Interviewer: What is the target?

Designer: It is the DNA mimic protein DMP19 C-terminal domain-containing protein from Desulfobacterales, possibly just one domain of it. The site is mostly helical, mixing acidic side chains with hydrophobic patches.

Interviewer: The target's sequence is: MSDDINELLDETFDFCIEQLEEAGDDVFRLSTPIQTVLTVYNAQGIIDNGGFQYFFENDFPQTPPYSFFSDAYRRIGAECAADNIDKAARLFGFENPHLDMEKRQRFLDEISEDEANEDSLFHRLGDEICGDDSVFEKLADYIKQNIQYFRKNNN

The starting binder, a 66-residue minibinder, is: MIDYSKLSIEEKESRARGAAKRLYKAGPENFDLDDLEELEELLELLGNERFLRSIRFFKKFRKKKQ

This is the structural model for those sequences.
């Protein structure tokens, strides 16, 4: 990615963090575009560094359902990534996986320790979006299309 | 007391993965601040600014980080 795109992403994320602080650290009080940037930037950053193993092992703040993440990816046009998050969340095989870290961890430990499972559907779904620069490129386009939400409106 | 700057790139990455795993397994309310600090220092040395920002986002929700 170009340095201009990286700068836009990083500066916009820092702005969104400031907005979060002003909102008392409550993501759900933020506008949809600010939620989208915070959600996709953080999720993709985690996925790029540890795949779906890291993403699903982690309890995210405020414990949103995984559809909260897939909806955000869909809003920026990352349809395949959104679909893969939804598919992987269903593979846990129990209700409300976002609320049960212990059950998620047992599932993840089983598939991560078995080298015969390195080609599992769960891991392949994550591998398709790990290191995928197109997600951050789509996020940058989304920011440009919604730029009014990412600047102070003193007028 | 390890001087992280003297570690090889591969060892820095390995330690960062270990710290991240421990941090995520503990969750946003219960993680060990030492793991977070180790991860932040390693990511700064590795120049992984995007992951560093994601970790700092995670840090904001601990509520007792002072």
């Amino acid at each position: 990615m170009s340095d201009d795109i990286n700068e836009l992403l990083d500066e916009t994320f820092d702005f969104c963090i400031e907005q979060l602080e002003e909102a008392g650290d409550d993501v759900f009080r933020l506008s949809t575009p600010i939620q989208t940037v915070l959600t996709v930037y953080n999720a993709q950053g985690i996925i790029d560094n540890g795949g779906f193993q890291y993403f699903f092992e982690n309890d995210f703040p405020q414990t949103p359902p995984y559809s909260f993440f897939s909806d955000a990816y869909r809003r920026i046009g990352a349809e395949c990534a959104a679909d893969n998050i939804d598919k992987a969340a269903r593979l846990f095989g129990f209700e409300n996986p976002h609320l049960d870290m212990e059950k998620r961890q047992r599932f993840l430990d089983e598939i991560s320790e078995d080298e015969a499972n390195e080609d599992s559907l769960f891991h392949r779904l994550g591998d398709e979006i790990c290191g995928d620069d197109s997600v951050f490129e789509k996020l940058a386009d989304y920011i440009k299309q919604n730029i009014q939400y990412f600047r102070k409106n003193n007028n | 007391m390890i001087d992280y700057s003297k570690l090889s790139i591969e060892e820095k990455e390995s330690r960062a993965r270990g710290a991240a795993k421990r941090l995520y397994k503990a969750g946003p309310e219960n993680f060990d601040l030492d793991d977070l600090e180790e991860l932040e220092e390693l990511l700064e040395l590795l120049g992984n600014e995007r992951f560093l920002r994601s970790i700092r986002f995670f840090k904001k929700f601990r509520k007792k980080k002072q």

How do they meet?

Designer: The binder's first helix lies against target Tyr54, Glu57 and Asn58, while its third runs across target Asp10, Phe13, Leu20, Tyr41 and Asn42. All structures and outcomes here are computed predictions, with nothing measured in an assay. Each mutant is made from the baseline, the best binder so far, and compared with it.

Interviewer: What happens with Ala20Tyr, Phe51Tyr and Phe57Ile together?

Designer: That mutant scores below the baseline and has no reliable pose. The original residues all pack against the target: Ala20 on Tyr54, Phe51 on Ile46 and Asn49, and Phe57 on a patch including Phe13, Ile17 and Leu20. Reshaping them may spoil the fit, but no one substitution can be blamed.

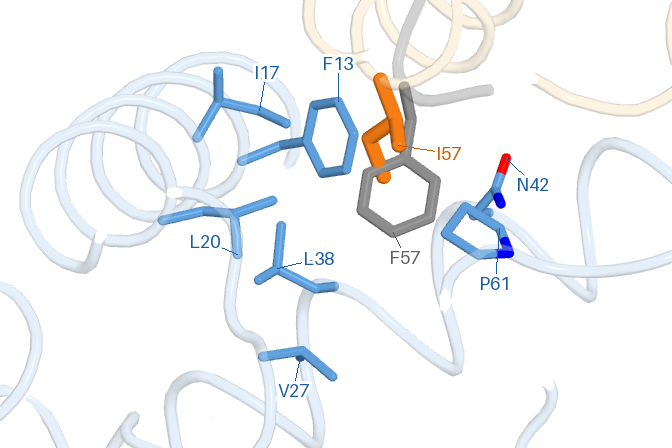
Phe57Ile near target Phe13, Ile17 and Leu20, with the old side chain gray, the new one orange and target residues blue. Throughout, dashed lines are the polar contacts of just the one model drawn; only those that persist from model to model count as bonds in the text.

Interviewer: And Arg53Glu with Lys60Gln and Phe61Tyr?

Designer: It comes out behind in the prediction, its placement uncertain. Binder Arg53 forms salt bridges with target Asp10 and Asp14, and binder Lys60 with target Glu21 and Asp25. Losing both positive charges plausibly hurts, though Phe61Tyr also adds a hydroxyl at a hydrophobic contact.

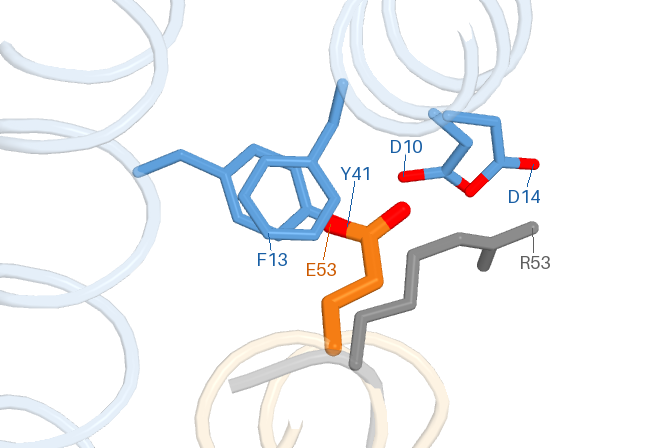
Arg53Glu laid onto the baseline's pose, beside target Asp10, Phe13, Asp14 and Tyr41.

Interviewer: What does Tyr24Phe do in the first helix?

Designer: It is predicted to strengthen binding and becomes the baseline. The ring still packs on target Tyr54 and Asn58, though it leaves Ile46. The tyrosine made no hydrogen bond to the target, so removing its hydroxyl may spare the cost of burying an unpaired polar group.

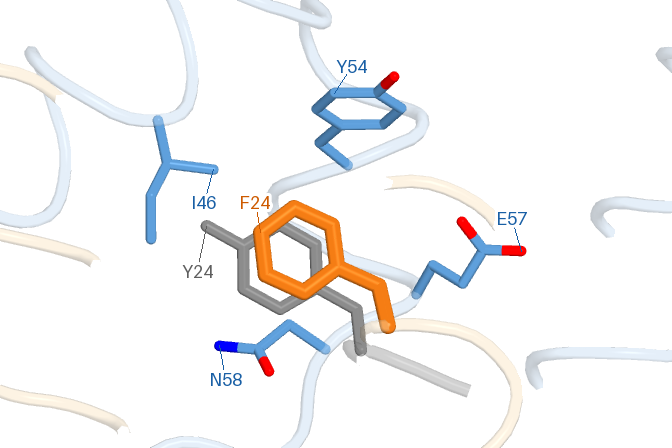
Tyr24Phe with target Ile46, Tyr54, Glu57 and Asn58.

Interviewer: How about Asn48His, in a loop?

Designer: Predicted affinity is lower. The binder's asparagine hydrogen-bonds to target Asn49, which histidine only grazes. The ring probably cannot put a donor or acceptor where the amide did.

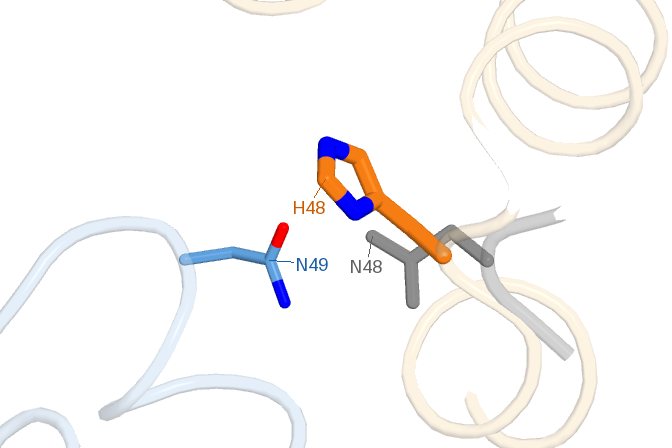
Asn48His beside target Asn49.

Interviewer: Phe61Leu?

Designer: It scores far below the baseline. Phenylalanine packs on target Leu20, Asp25 and Pro61, whereas leucine keeps only Pro61. Both are hydrophobic, so the ring's size and flat face seem to matter.

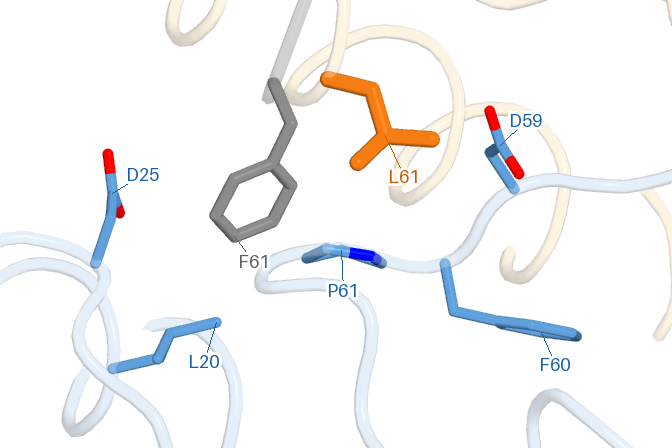
Phe61Leu among target Leu20, Asp25, Phe60 and Pro61.

Interviewer: What about Arg50Leu, in the third helix?

Designer: It falls far behind in the prediction, with no dependable pose. The arginine hydrogen-bonds to target Asn6, pairs with Asp10 and packs on Tyr41 and Phe136. Leucine could offer some packing but neither polar interaction, which likely explains the loss.

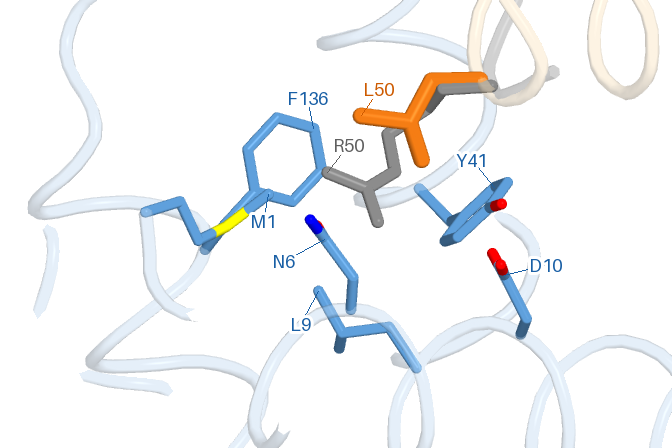
Arg50Leu near target Asn6, Asp10, Tyr41 and Phe136.

Interviewer: Suppose Lys25Asn, Arg50Gly and Arg53Met come together?

Designer: Predicted affinity is much lower, and the binder cannot be placed with confidence. Three positive charges facing an acidic target disappear, including both partners of target Asp10. Glycine may also loosen the helix, but these effects cannot be separated.

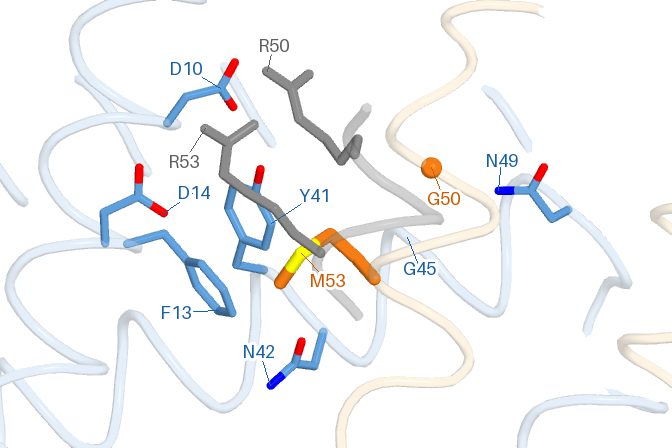
Arg53Met and Arg50Gly laid onto the baseline's pose, near target Asp10, Phe13, Asp14 and Tyr41.

Interviewer: And Arg53Tyr alone?

Designer: It is predicted to weaken binding greatly. Tyrosine packs on target Asp10, Phe13 and Tyr41 just as arginine does, but the salt bridges to Asp10 and Asp14 vanish. Binder Glu49 also ends up near the like-charged target Asp10. Filling the space is apparently not enough without the charge.

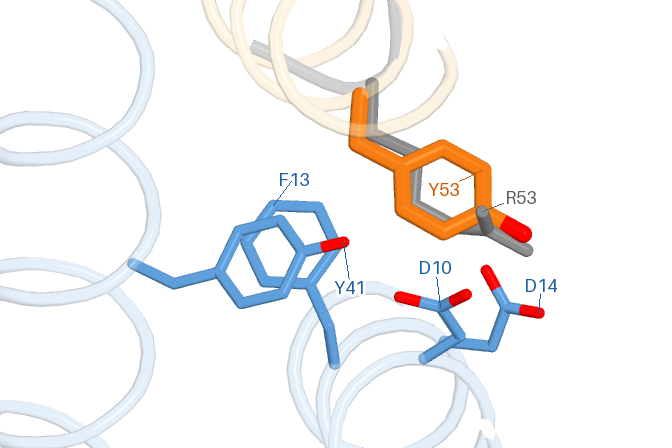
Arg53Tyr with target Asp10, Phe13, Asp14 and Tyr41.

Interviewer: What does Lys25Arg change?

Designer: It scores far above the baseline and replaces it. Lysine only packs on target Glu57 and Gln105. Arginine hydrogen-bonds to Gln105, including a backbone contact, and forms a salt bridge with target Asp109. The charge is the same, so the gain probably comes from its longer reach and extra hydrogen-bond donors.

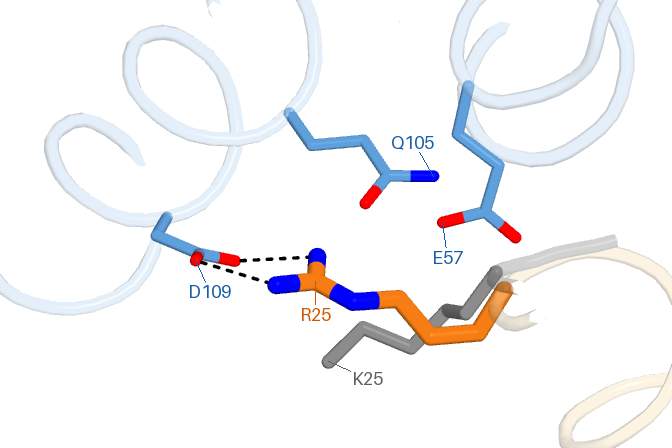
Lys25Arg beside target Glu57, Gln105 and Asp109.

Interviewer: And Phe58Lys?

Designer: This one comes out behind in the prediction. Lysine gains a hydrogen bond to target Asn58 but gives up the ring's packing on target Ile46, Phe60 and Pro61. Binder Phe24 and Arg25 lose backbone hydrogen bonds too. Even on an acidic target, a hydrophobic patch seems a poor home for positive charge.

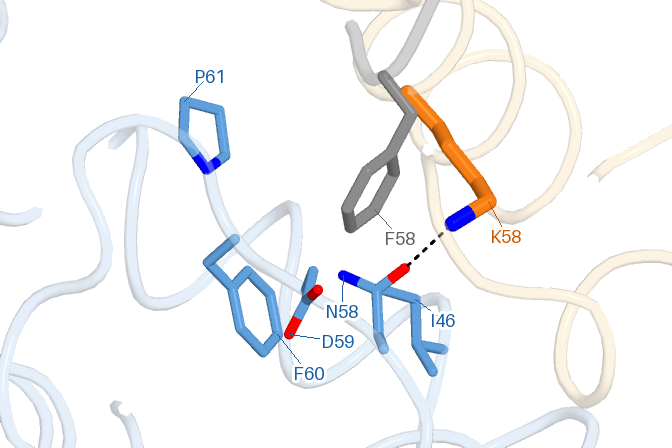
Phe58Lys among target Ile46, Asn58, Phe60 and Pro61.

Interviewer: What does Arg53Glu do by itself?

Designer: Predicted affinity is far lower. Glutamate still packs on target Phe13 and Tyr41, but both salt bridges go, and its negative charge sits near target Asp14. As with tyrosine, the missing positive charge is the likely cause, here with repulsion added.

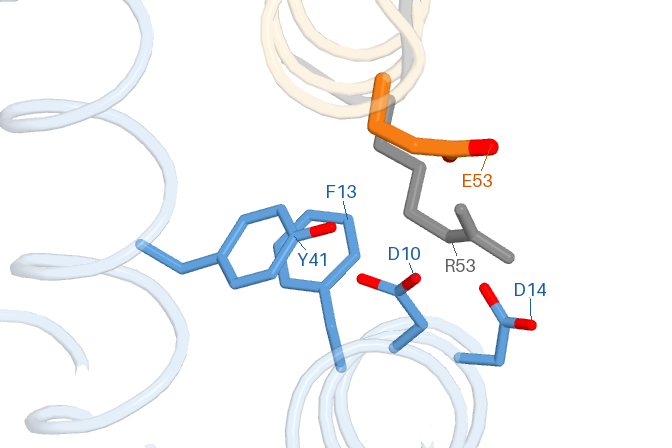
Arg53Glu with target Asp10, Phe13, Asp14 and Tyr41.

Interviewer: How does Ser54Val fare?

Designer: It comes out ahead in the prediction and is carried forward. Serine hydrogen-bonds to target Asn42, while valine gives up that bond and packs on target Tyr41, Asn42 and Ile46. Covering this partly nonpolar surface appears to be worth more than the hydroxyl's bond.

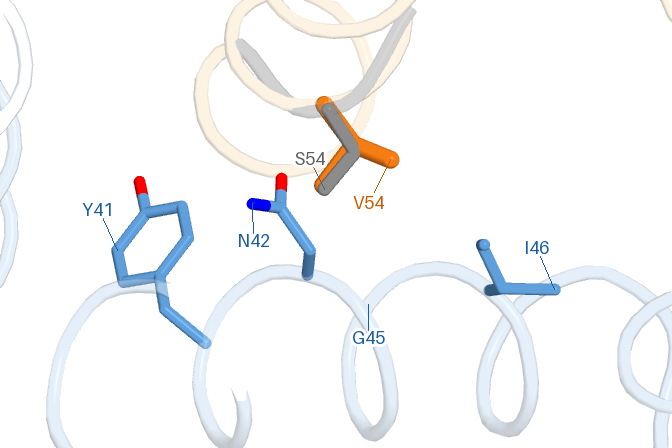
Ser54Val against target Tyr41, Asn42, Gly45 and Ile46.

Interviewer: What about Phe24Tyr, Arg50Tyr and Arg53Glu together?

Designer: The mutant scores far below the baseline, without a trustworthy pose. It restores the hydroxyl at binder position 24 and removes both arginines that pair with target Asp10. Arg53Glu alone was already very costly, so this says little about either tyrosine.

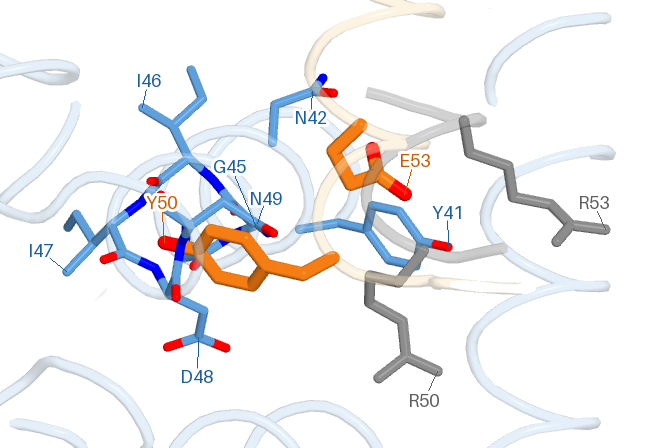
Arg50Tyr and Arg53Glu laid onto the baseline's pose, near target Tyr41, Asn42, Asp48 and Asn49.

Interviewer: And Arg25Lys, now that valine is in place?

Designer: The reversal is predicted to weaken binding. Lysine keeps the packing on target Gln105 but loses the hydrogen bonds to it and the salt bridge with Asp109. That supports a preference for arginine's guanidinium group over charge alone.

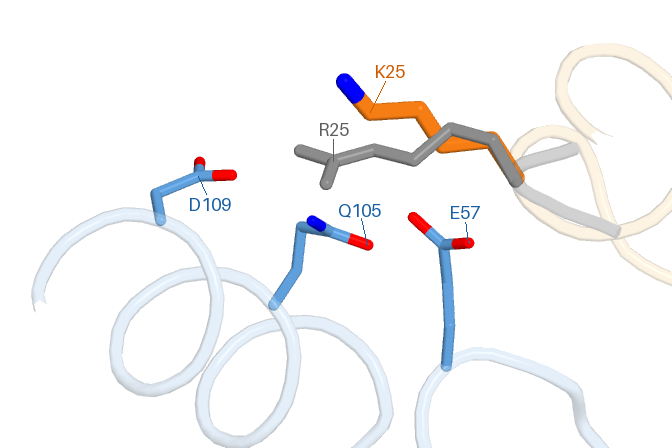
Arg25Lys beside target Glu57, Gln105 and Asp109.

Interviewer: Glu29Ser, in a loop?

Designer: It scores about level, so the baseline stays. Neither residue makes a lasting contact with the target, and removing a negative charge away from the interface brings no evident benefit.

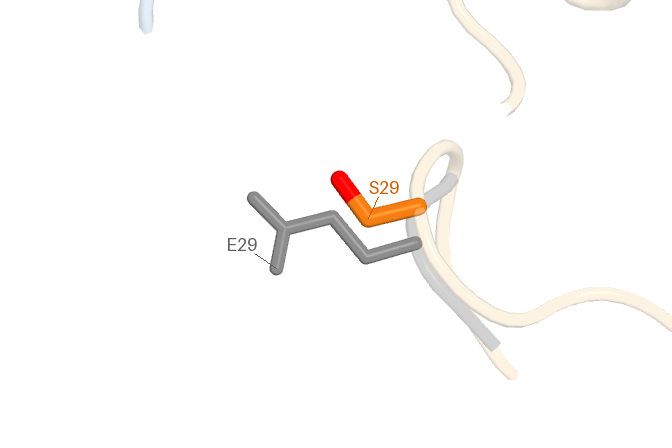
Glu29Ser, with no target residue close enough to draw.

Interviewer: What about Lys21Ser, Arg56Lys and Lys64Arg?

Designer: Predicted affinity is higher, and all three join the baseline. Lys21 packs on target Tyr54, whereas serine just brushes Tyr54 and Glu57. Binder positions 56 and 64 have no steady contact before or after. Binder Arg25 gains a salt bridge with target Glu57, perhaps because serine leaves room, while Phe61 loses target Leu20. No single substitution can take the credit.

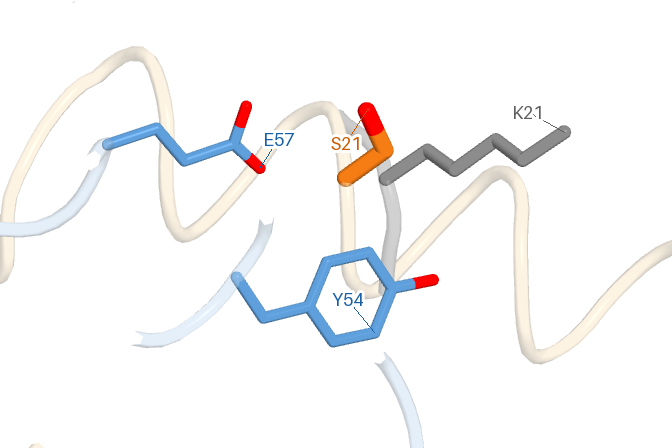
Lys21Ser near target Tyr54 and Glu57.

Interviewer: And Arg50Phe?

Designer: It lands far behind in the prediction, with no settled pose. A ring might suit target Tyr41 and Phe136, but like leucine it cannot replace arginine's bonds to target Asn6 and Asp10.

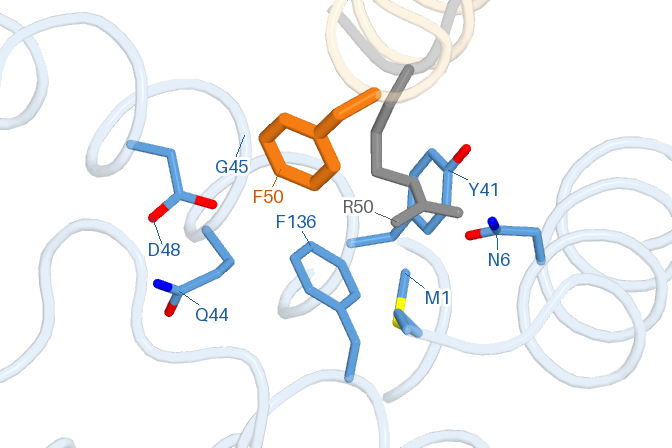
Arg50Phe near target Asn6, Tyr41 and Phe136.

Interviewer: What does Arg17Lys do?

Designer: Predicted affinity is essentially unchanged, and the baseline keeps arginine. Both residues make the same backbone hydrogen bond with target Tyr54, which seems indifferent to this swap.

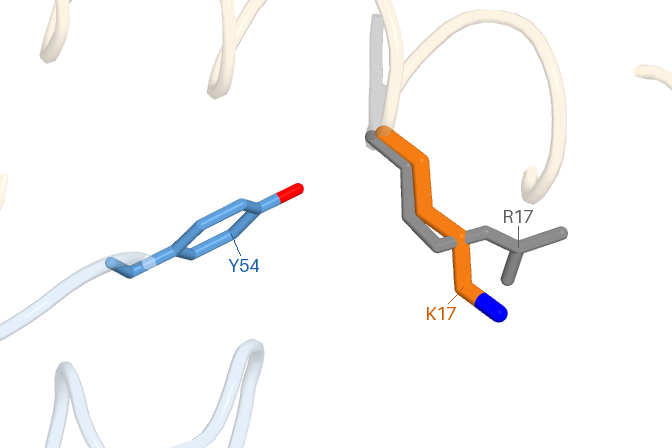
Arg17Lys beside target Tyr54.

Interviewer: Which design is best overall?

Designer: The one carrying Lys21Ser, Tyr24Phe, Lys25Arg, Ser54Val, Arg56Lys and Lys64Arg. It scores far above the start, with a confidently predicted interface.

Its sequence is: MIDYSKLSIEEKESRARGAASRLFRAGPENFDLDDLEELEELLELLGNERFLRVIKFFKKFRKRKQ

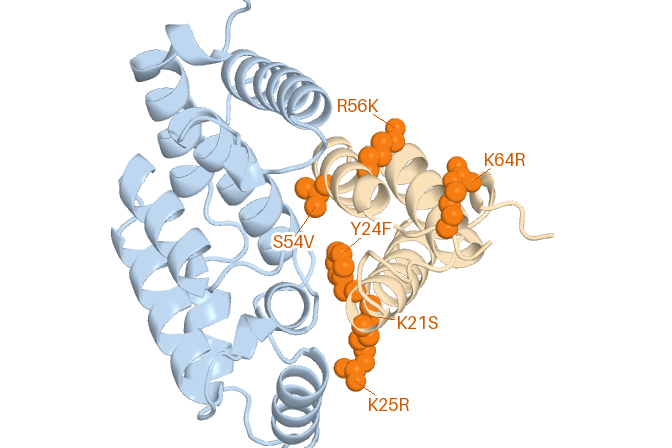
The final complex, with the target pale blue, the binder pale orange and side chains that differ from the start as orange spheres.

Interviewer: So what does this target want from a binder?

Designer: The predictions favor arginines that meet its acidic residues: binder Arg50 and Arg53 at target Asp10 and Asp14, and binder Arg25 at target Glu57, Gln105 and Asp109. They also favor nonpolar packing from binder Phe24, Val54, Phe58 and Phe61, around target Tyr54, Ile46 and Pro61, and binder Asn48 for its hydrogen bond to target Asn49. Binder Ala20, Phe51, Phe57 and Lys60 make contacts too, but changed only in combinations, so their preferences are less certain.

What the predictions disfavor is neutralizing or reversing the charge at binder positions 50 and 53, using lysine at 25 or 58, putting histidine at 48, or trading the ring at 61 for leucine.